# Shaping an antibody interface against a nitrile hydratase beta-like domain

An antibody at this site has to cover greasy helical surfaces, rich in alanine, leucine, methionine and aromatic rings, while also accommodating the glutamates, arginines and lysines around them. Burying the first kind of surface is generally favorable, whereas burying a charge without a partner is costly. The target was a nitrile hydratase beta subunit-like N-terminal domain-containing protein from Alphaproteobacteria, possibly just one domain of it.

Target sequence: MKPGDEPPFREPWEAHAFAMTVKLHEAGHFTWPEWAAVLSEEIAEAQKRGDPDLGTTYYHHWLRALERMVKEKGLVLPGELA

Starting antibody Fv: VH: QVQLVQSGAEVKKPGSSVKVSCKASGGTFSLYIISWVRQAPGQGLEWMGWILPALGNPNYAQKFQGRVIITADESSNTAYMELNSLKSEDTAVYYCAKKSFKYGEDSPFDTYEYSDIWGQGTMVTVSS VL: DIVLTQTPLSLPVSLGDQASISCRSSQSLVNYYGNIQLHWYLQKPGQSPKLLIYKASNRASGVPDRFSGSGSGTDFTLKISRVEAEDLGVYFCSQHVQFPLVTFGAGTKLELK

Backbone model:
């Protein structure tokens, strides 16, 4: 992931997922380099499955990376994001 | 269950300002997407802008750019909408509303159910 | 610039009738991802609006199955299979194609004959 390369939010859930990631980082659960590594792995795995990486799936990969990071850090992601 | 409770009705003179509060109970306020919508008497709904407290930067409808200030105070779980240079046509009920999202349990890619929760509304009357 | 035109503006009914409300958009309501961004709200007298249908056809939580939404691109319909007294009020369509921007239709008042 490159800082400042993030696509704009097109739907509300994208902004919400991004905000949750920011809050977890502010709480000290991971560093931005750790985040970048997990996100890059999700994008690379999606490309292996045939994702053309045109940006339309970026926040889906973001959300998968977030779920993976939460699991790896032993955190609990609520079933409903309020 | 999340609830949004707004401040009480206000009567204002033209040229003054009003600041309406929207206090959230329950949930994680810093992650709420809070919108402000107004409704003049007998008229339809008009979106004014939104804020996501954790991100801090509000967005405004072009019509209100320069007159509206939307803020959030995470310590009190309260969002605010301030409208300046009031005119008689600003007489309306002002609502705050939040969107909620629910991830699918089987996969984060499956579906995002969403709902709205609205405050009770705040009547602002602008008259001489 | 997106204009939502609702018809009819007033829809008198008897309880138990089927009701149908139209929303037509001046532009496609399919967003960048191919998702339809048309939603329906009900505002009962003296109450705040409440979400009924999101993304054209999905019922919000707690909305009875007598409500259904359909449509594509620019033409959308909300149907109520059997109108009950609690369904009376003003129905608004709204579009969210260019998040975060939102616009609303003028409303359709569902009222007793």
């Amino acid at each position: 992931m490159k800082p400042g390369d993030e696509p704009p939010f097109r739907e509300p859930w994208e902004a919400h997922a991004f905000a949750m990631t920011v809050k977890l980082h502010e709480a000290g659960h991971f560093t931005w380099p750790e985040w970048a590594a997990v996100l890059s792995e999700e994008i690379a795995e999606a490309q292996k499955r045939g994702d053309p990486d045109l940006g339309t799936t970026y926040y889906h990969h973001w959300l998968r990376a977030l779920e993976r990071m939460v699991k790896e850090k032993g955190l609990v992601l609520p079933g409903e994001l309020a | 269950q999340v609830q949004l409770v707004q401040s009480g009705a206000e009567v204002k003179k033209p040229g003054s300002s009003v600041k309406v509060s929207c206090k959230a109970s329950g949930g994680t306020f810093s992650l709420y997407i809070i919108s402000w919508v107004r409704q003049a008497p007998g008229q339809g709904l008009e979106w004014m802008g939104w804020i996501l407290p954790a991100l801090g930067n509000p967005n405004y409808a072009q019509k209100f750019q320069g007159r509206v200030i939307i803020t959030a105070d995470e310590s009190s779980n309260t969002a605010y909408m301030e409208l300046n240079s009031l005119k008689s046509e600003d007489t309306a009920v002002y609502y705050c509303a939040k969107k909620s999202f629910k991830y699918g349990e089987d996969s984060p890619f499956d579906t995002y159910e969403y709902s709205d929760i609205w405050g009770q509304g705040t009547m602002v009357t602008v008259s001489s | 610039d997106i204009v939502l035109t609702q018809t009819p503006l007033s829809l008198p009914v008897s309880l138990g009738d089927q009701a149908s409300i139209s929303c037509r958009s001046s532009q496609s309501l399919v967003n960048y991802y191919g998702n339809i961004q048309l939603h329906w709200y009900l505002q009962k007298p003296g109450q705040s609006p409440k979400l009924l249908i999101y993304k054209a056809s999905n019922r919000a939580s707690g909305v009875p199955d007598r409500f259904s939404g359909s449509g594509s691109g620019t033409d959308f319909t909300l149907k109520i299979s059997r109108v009950e007294a609690e369904d009376l009020g003003v129905y608004f369509c709204s579009q969210h194609v260019q998040f975060p921007l939102v616009t609303f239709g003028a409303g359709t008042k569902l009222e007793l004959k």

All structures were computed, and every verdict rests on a predicted interface rather than a measured affinity. Each round was compared with the parent sequence, the best design up to then. Antibody residues are marked heavy or light and numbered sequentially along each chain, and unmarked residues belong to the target.

## CDR-H3 and the surrounding loops

Round 1 tested heavy Y103Q + light K55H. The tyrosine had rested on M20, L63 and L81, and the lysine had formed a salt bridge with E11. The variant underperformed in silico. Glutamine only grazed L77 and histidine found no lasting partner, so lost hydrophobic cover and a lost charge pair were both plausible causes.

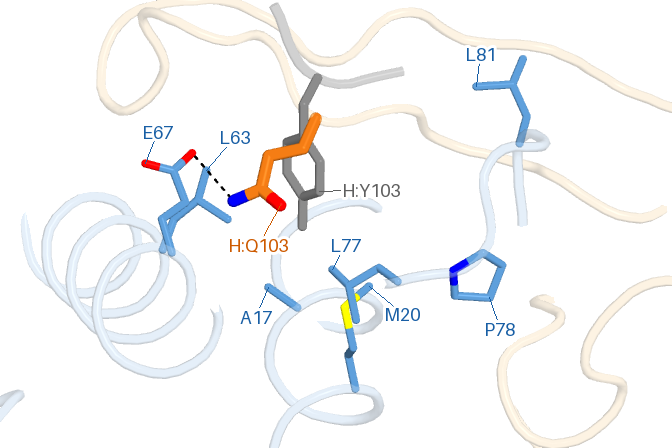
Heavy Y103Q near M20, L63 and L81, with the old side chain gray, the new one orange and target residues blue. Here and below, any dashes link polar atoms that lie close in one sampled model; a bond that most other predictions lack is treated as absent in the text.

Round 2 replaced two rings through heavy F101I + heavy Y103I. The phenylalanine had lain against P12, W13 and H16, beside the tyrosine's patch. This design came out behind in the prediction. Heavy I101 kept P12 and W13, but heavy I103 hardly reached L81, suggesting that a short hydrophobic side chain could not span the patch.

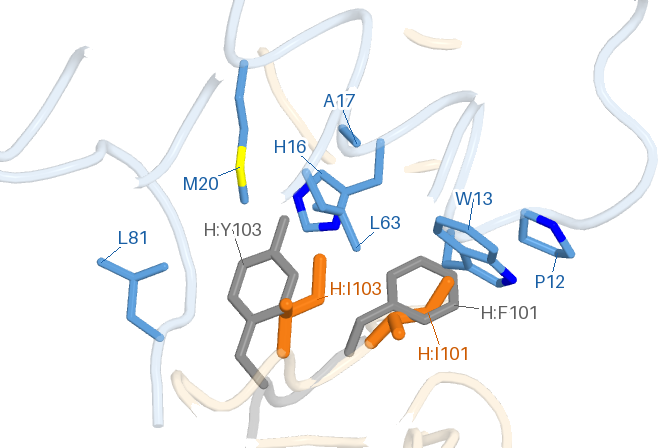
Heavy F101I + heavy Y103I among P12, W13, H16, M20 and L63.

Round 3 combined heavy L31D + heavy L55T + heavy F109Y + light Y33H. Heavy L31 had covered A19 and M20, heavy L55 had covered F9, F18 and A19, and heavy F109 had leaned on H60 and R64. Light Y33 had touched R10, E11 and T56 and hydrogen-bonded to E14. The model judged binding far less likely and gave no reliable pose. Polar replacements for both leucines may have suited their nonpolar surroundings poorly.

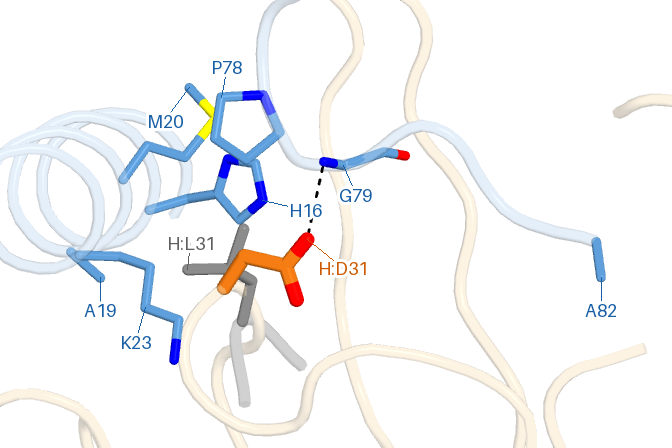
Heavy L31D beside H16, A19, M20 and K23.

In round 4, heavy K99H + heavy F101Y altered two residues that sat on P12. The pair was predicted to weaken binding. Histidine left P12, while tyrosine kept P12 and H16, gained a backbone hydrogen bond with L81 and lost W13. The light K55 salt bridge also disappeared, so the cost may have spread beyond the swapped positions.

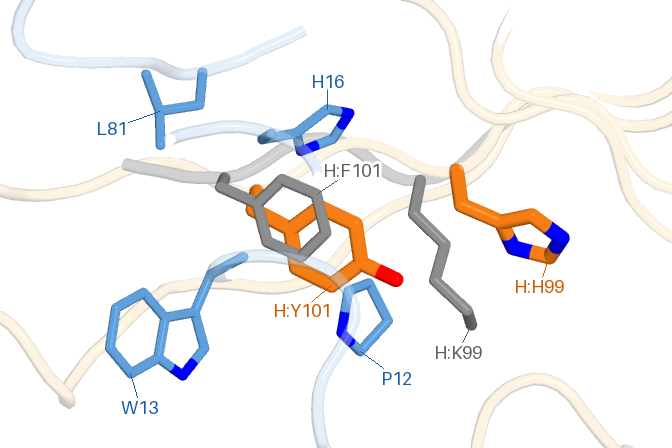
Heavy K99H + heavy F101Y near P12, W13, H16 and L81.

Round 5 paired heavy A54G + heavy Y103L, removing a methyl group that touched K23 and the ring that reached M20. The result was expected to be a weaker binder. Leucine held L63 and L81 but missed M20, and glycine scarcely met K23. A new salt bridge from heavy K98 to E80 apparently did not make up for the thinner packing.

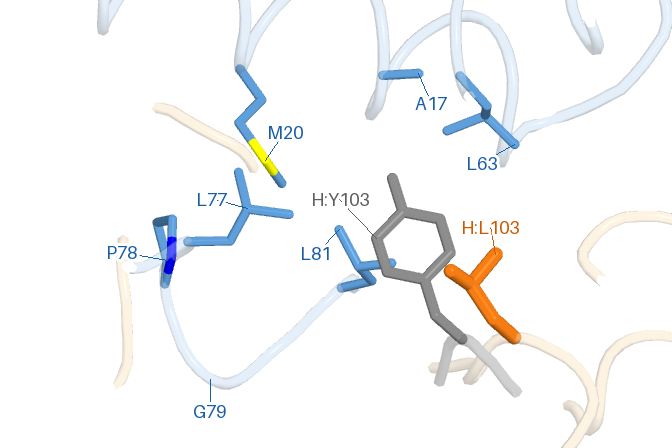
Heavy Y103L facing M20, L63 and L81.

## The light-chain edge and the helix face

Round 6 introduced heavy S100R + heavy K102W + light Y32L + light Y33N. The heavy residues had only brushed E80, whereas both light tyrosines had lain on R10 and T56, with light Y33 also bonding to E14. The design fell behind the parent sequence in the prediction. The larger heavy side chains remained peripheral, leucine kept only R10, and asparagine made glancing contacts. Light-chain contacts seem to have been surrendered with nothing in return.

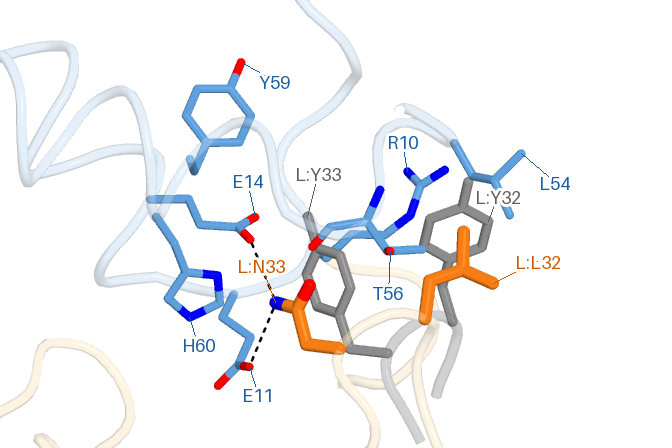
Light Y32L + light Y33N near R10, E11, E14 and T56.

Round 7 placed charges through heavy A54D + heavy F101K, where alanine had met K23 and phenylalanine had covered P12, W13 and H16. It underperformed badly in silico, with no dependable pose. Aspartate could in principle pair with K23, but lysine among those rings probably lacked a countercharge.

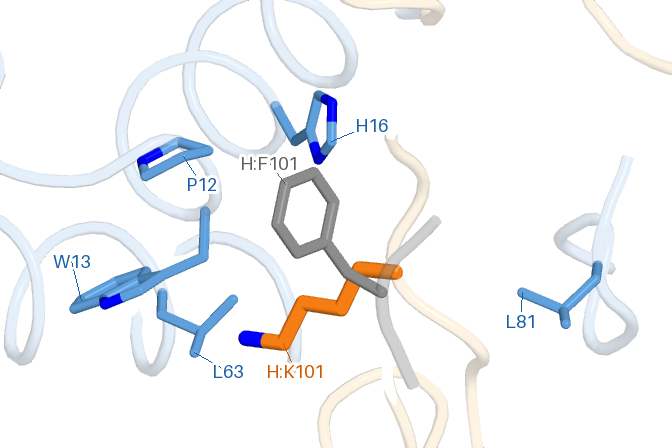
Heavy F101K beside P12, W13 and H16.

Round 8 tried heavy L31N + heavy F109E, exchanging the residues on A19 and M20 and on H60 and R64. By the model, the variant was less likely to bind. Asparagine kept M20 and made a backbone hydrogen bond to H16, but lost A19. Glutamate formed no salt bridge with R64, so packing appears to have been traded for little polar gain.

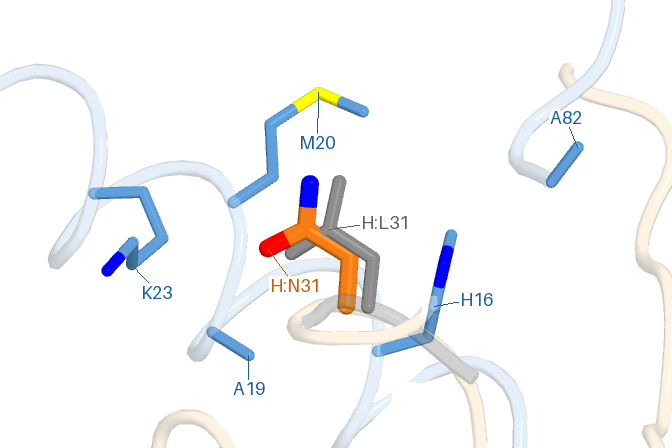
Heavy L31N near H16, A19 and M20.

Round 9 comprised heavy L55F + heavy P108F + light Y33F + light Q37N. The leucine had covered F9, F18 and A19, the proline had touched L63, and the light residues had hydrogen-bonded to E14 and E11, respectively. Predicted binding weakened sharply, and the pose shifted. Heavy F108 spread over L63, L66, E67, V70 and L77, but heavy F55 lost A19 and both light-chain bonds vanished. An extensive local contact may have come at the expense of the overall fit.

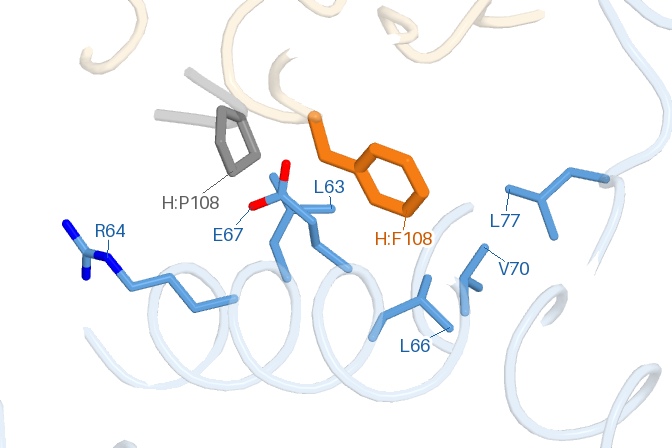
Heavy P108F against L63, L66, E67, V70 and L77.

Round 10 made heavy L31F + heavy L52F + heavy L55N + heavy F109R. All three leucines had touched A19, with heavy L52 also on A15, and the phenylalanine had met H60 and R64. The variant came out far behind in the prediction. Both new rings added contacts, including H16, yet asparagine let go of F9, F18 and A19, and arginine only skimmed H60. Those losses likely outweighed the added packing.

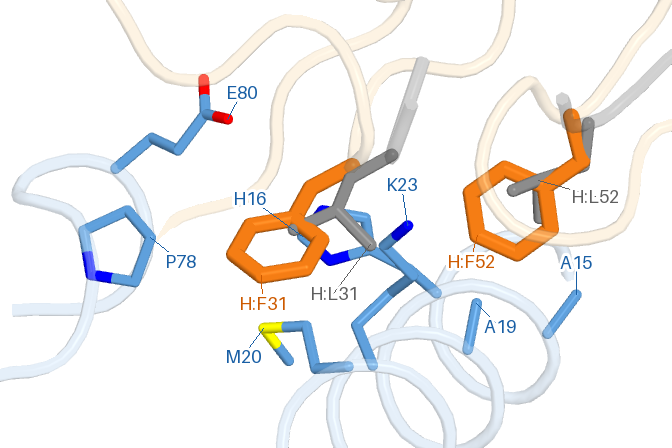
Heavy L31F + heavy L52F along A15, H16, A19, M20 and K23.

## The CDR-H3 tip and its neighbors

Round 11 brought heavy I33G + heavy P108G + heavy F109G + light Y33D. The heavy residues had touched P12, L63, and H60 with R64, respectively, and the light tyrosine had bonded to E14. This design outperformed in silico and became the parent sequence, with all four swaps carried forward. Heavy G109 made a backbone hydrogen bond to W13, heavy Y103 gained one to the backbone of A17, and heavy T111 settled on W13. The glycines may have let CDR-H3 fit more closely, though no swap was isolated. Heavy G33 had no stable contact and light D33 sat on T56 near the like-charged E11, so neither offered an obvious explanation.

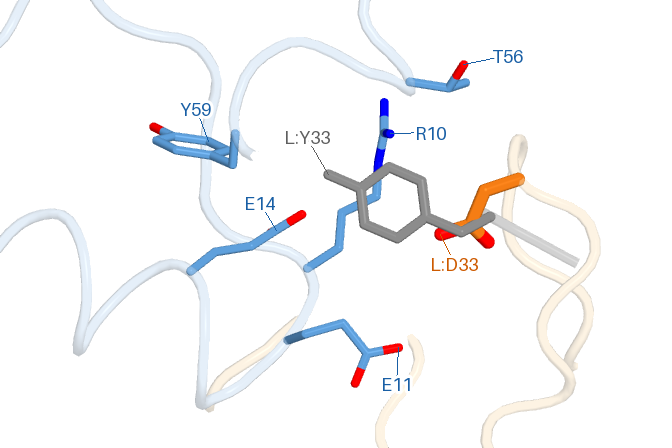
Light Y33D beside R10, E11, E14 and T56.

Round 12 tested heavy L55E + light Y32W on this background, where the leucine still covered F9, F18 and A19 and the tyrosine only grazed R10 and T56. A weaker binder was predicted. Tryptophan packed against T56, but glutamate retained only F18, probably because a carboxylate suited this nonpolar patch poorly.

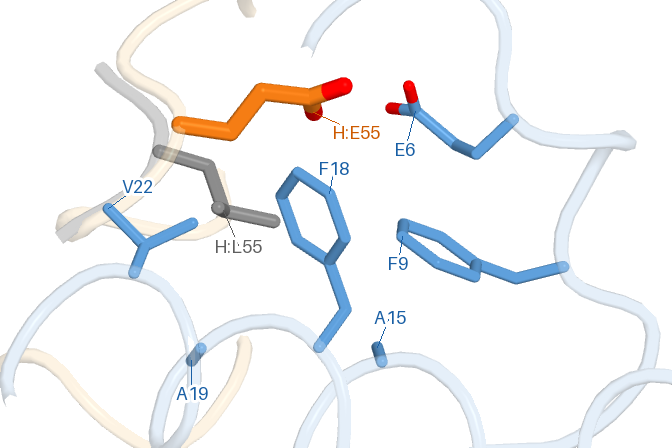
Heavy L55E near F9, F18 and A19.

Round 13 applied heavy Y103V + heavy G109P. The tyrosine now touched W13, H16, M20, L63 and L81, with hydrogen bonds to H16 and the backbones of W13 and A17, while the glycine bonded to W13. Binding became much less likely by the model, and no convincing pose emerged. Valine lacks tyrosine's reach and hydroxyl, and proline restricts the backbone, so either could have disrupted the loop.

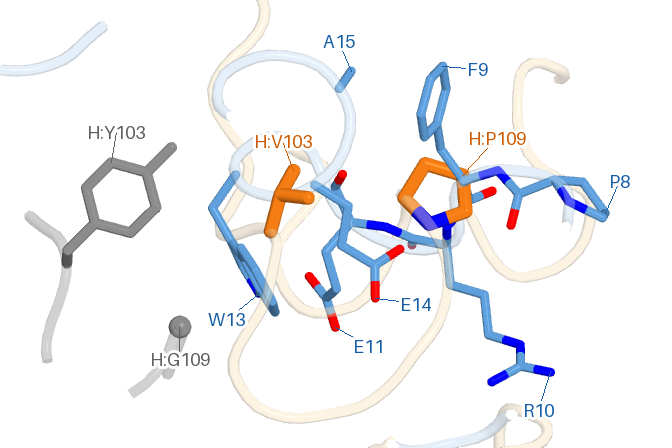
Heavy Y103V + heavy G109P laid onto the earlier design's pose, with target residues including R10, E11, W13 and E14.

In round 14, heavy G109Y + light Y32H changed the glycine bonded to W13 and the tyrosine at the fringe of R10 and T56. The swaps were predicted to weaken binding greatly. Histidine engaged R10 and T56 and hydrogen-bonded to E14, but heavy Y109 held no lasting contact, and heavy Y103 lost its bond to A17. A bulky residue may have been incompatible with the loop's close approach.

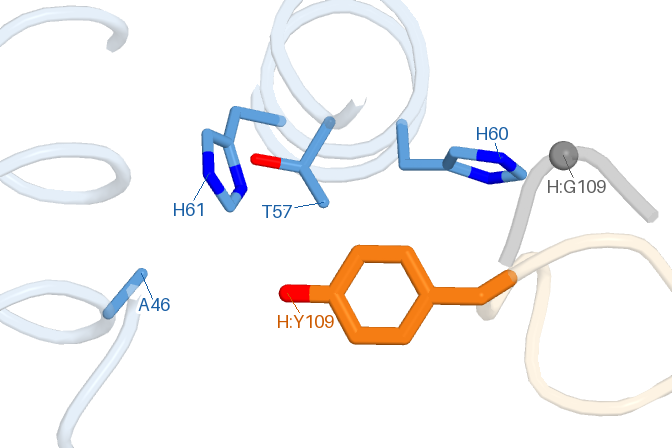
Heavy G109Y near T57, H60 and H61, with the old binder laid onto the new pose.

## Around W13 and E11

Round 15 combined heavy F101I + light Y32K, replacing the ring on P12, W13 and H16 and the same loosely engaged light tyrosine. The variant was expected to be a stronger binder, and both swaps entered the parent sequence. Isoleucine preserved the ring's contacts, while lysine stayed marginal. Elsewhere, heavy S30 reached K23 and heavy D106 paired with K71, though it also neared E67 and the A17 bond was lost. A subtle repositioning may have helped. Heavy F101I had also appeared in round 2, so its value may depend on context, such as keeping heavy Y103.

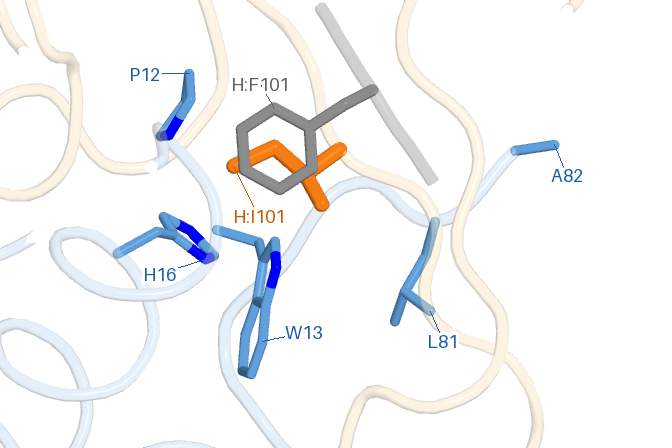
Heavy F101I against P12, W13 and H16.

Round 16 examined heavy Y103R + light K55D. The tyrosine had hydrogen-bonded to W13 and H16 while covering M20 and L63, and the lysine had paired with E11. The design underperformed by a wide margin in silico and yielded no trustworthy pose. It plausibly forced a charge into a largely hydrophobic site while turning attraction to E11 into repulsion.

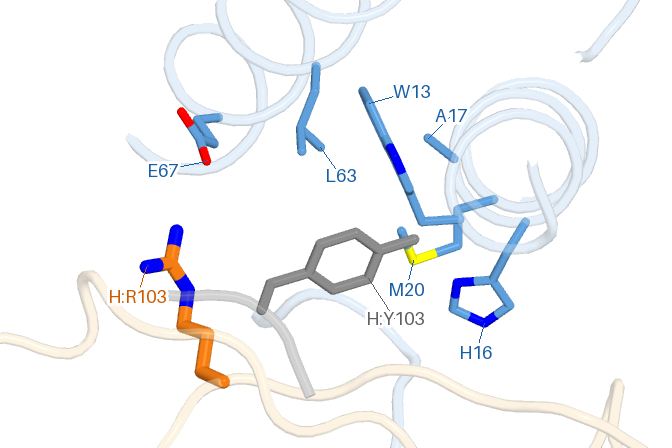
Heavy Y103R laid onto the earlier design's pose, among W13, H16, M20 and L63.

Round 17 joined heavy L31F + heavy S107I + heavy G109L + light F99G. The leucine had touched A19, M20, K23 and P78, the serine had made backbone hydrogen bonds to R64 and E67, and the glycine had lain near W13, H60 and L63. The phenylalanine had covered F9 through P12 and A15. The prediction put this variant far behind, without a credible pose. Crowding the CDR-H3 tip and stripping a broad aromatic contact were both possible causes.

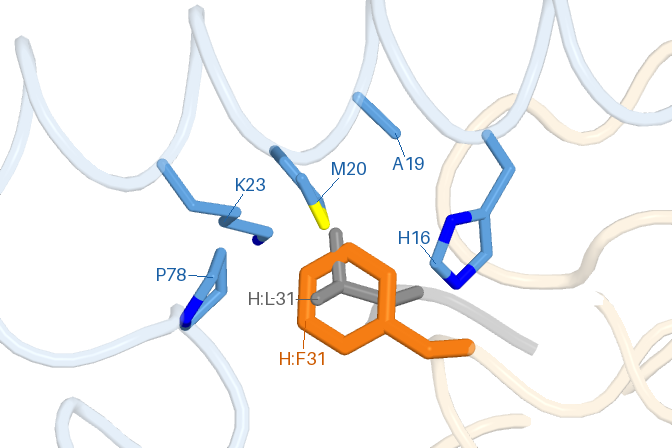
Heavy L31F near A19, M20, K23 and P78.

## What the target wants

The best design came from round 15 and outperformed the start in silico, with a confidently predicted interface. It carried heavy I33G + heavy F101I + heavy P108G + heavy F109G + light Y32K + light Y33D.

Final sequence: VH: QVQLVQSGAEVKKPGSSVKVSCKASGGTFSLYGISWVRQAPGQGLEWMGWILPALGNPNYAQKFQGRVIITADESSNTAYMELNSLKSEDTAVYYCAKKSIKYGEDSGGDTYEYSDIWGQGTMVTVSS VL: DIVLTQTPLSLPVSLGDQASISCRSSQSLVNKDGNIQLHWYLQKPGQSPKLLIYKASNRASGVPDRFSGSGSGTDFTLKISRVEAEDLGVYFCSQHVQFPLVTFGAGTKLELK

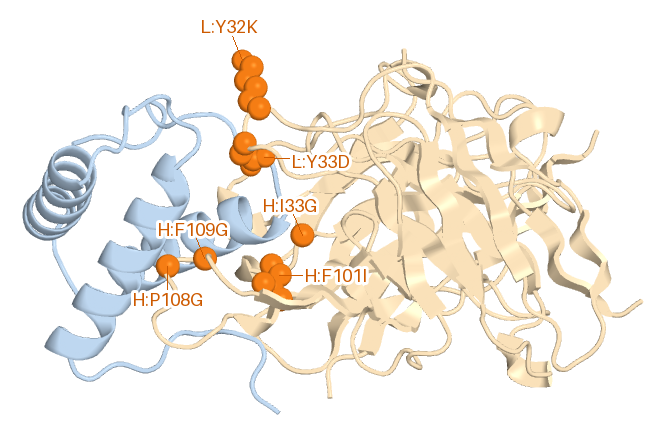
The whole final complex, with the target pale blue, the binder pale orange and side chains that differ from the start as orange spheres.

Because swaps always came in groups, the preferences are inferences. The predictions favor tyrosine at heavy 103, where it both covers M20 and L63 and hydrogen-bonds to W13 and H16. Every variant replacing it fell behind. They favor a nonpolar residue at heavy 101 over P12, W13 and H16, and leucines at heavy 31, 52 and 55 along the A19 face.

At the CDR-H3 tip, they favor glycines at heavy 108 and 109, with the loop backbone bonding to H60, R64 and E67. Charges belong where they find partners: heavy K98 with E80, heavy D106 with K71, heavy D110 with R64, and light K55 with E11. Light Q37, heavy Y112 and heavy Y114 also hydrogen-bond to E11, and light F99 covers the loop around it.

The predictions disfavor charged or polar replacements on the hydrophobic patches, bulk or proline at heavy 109, loss of the lysine facing E11, and larger rings that add local contacts while established ones are given up.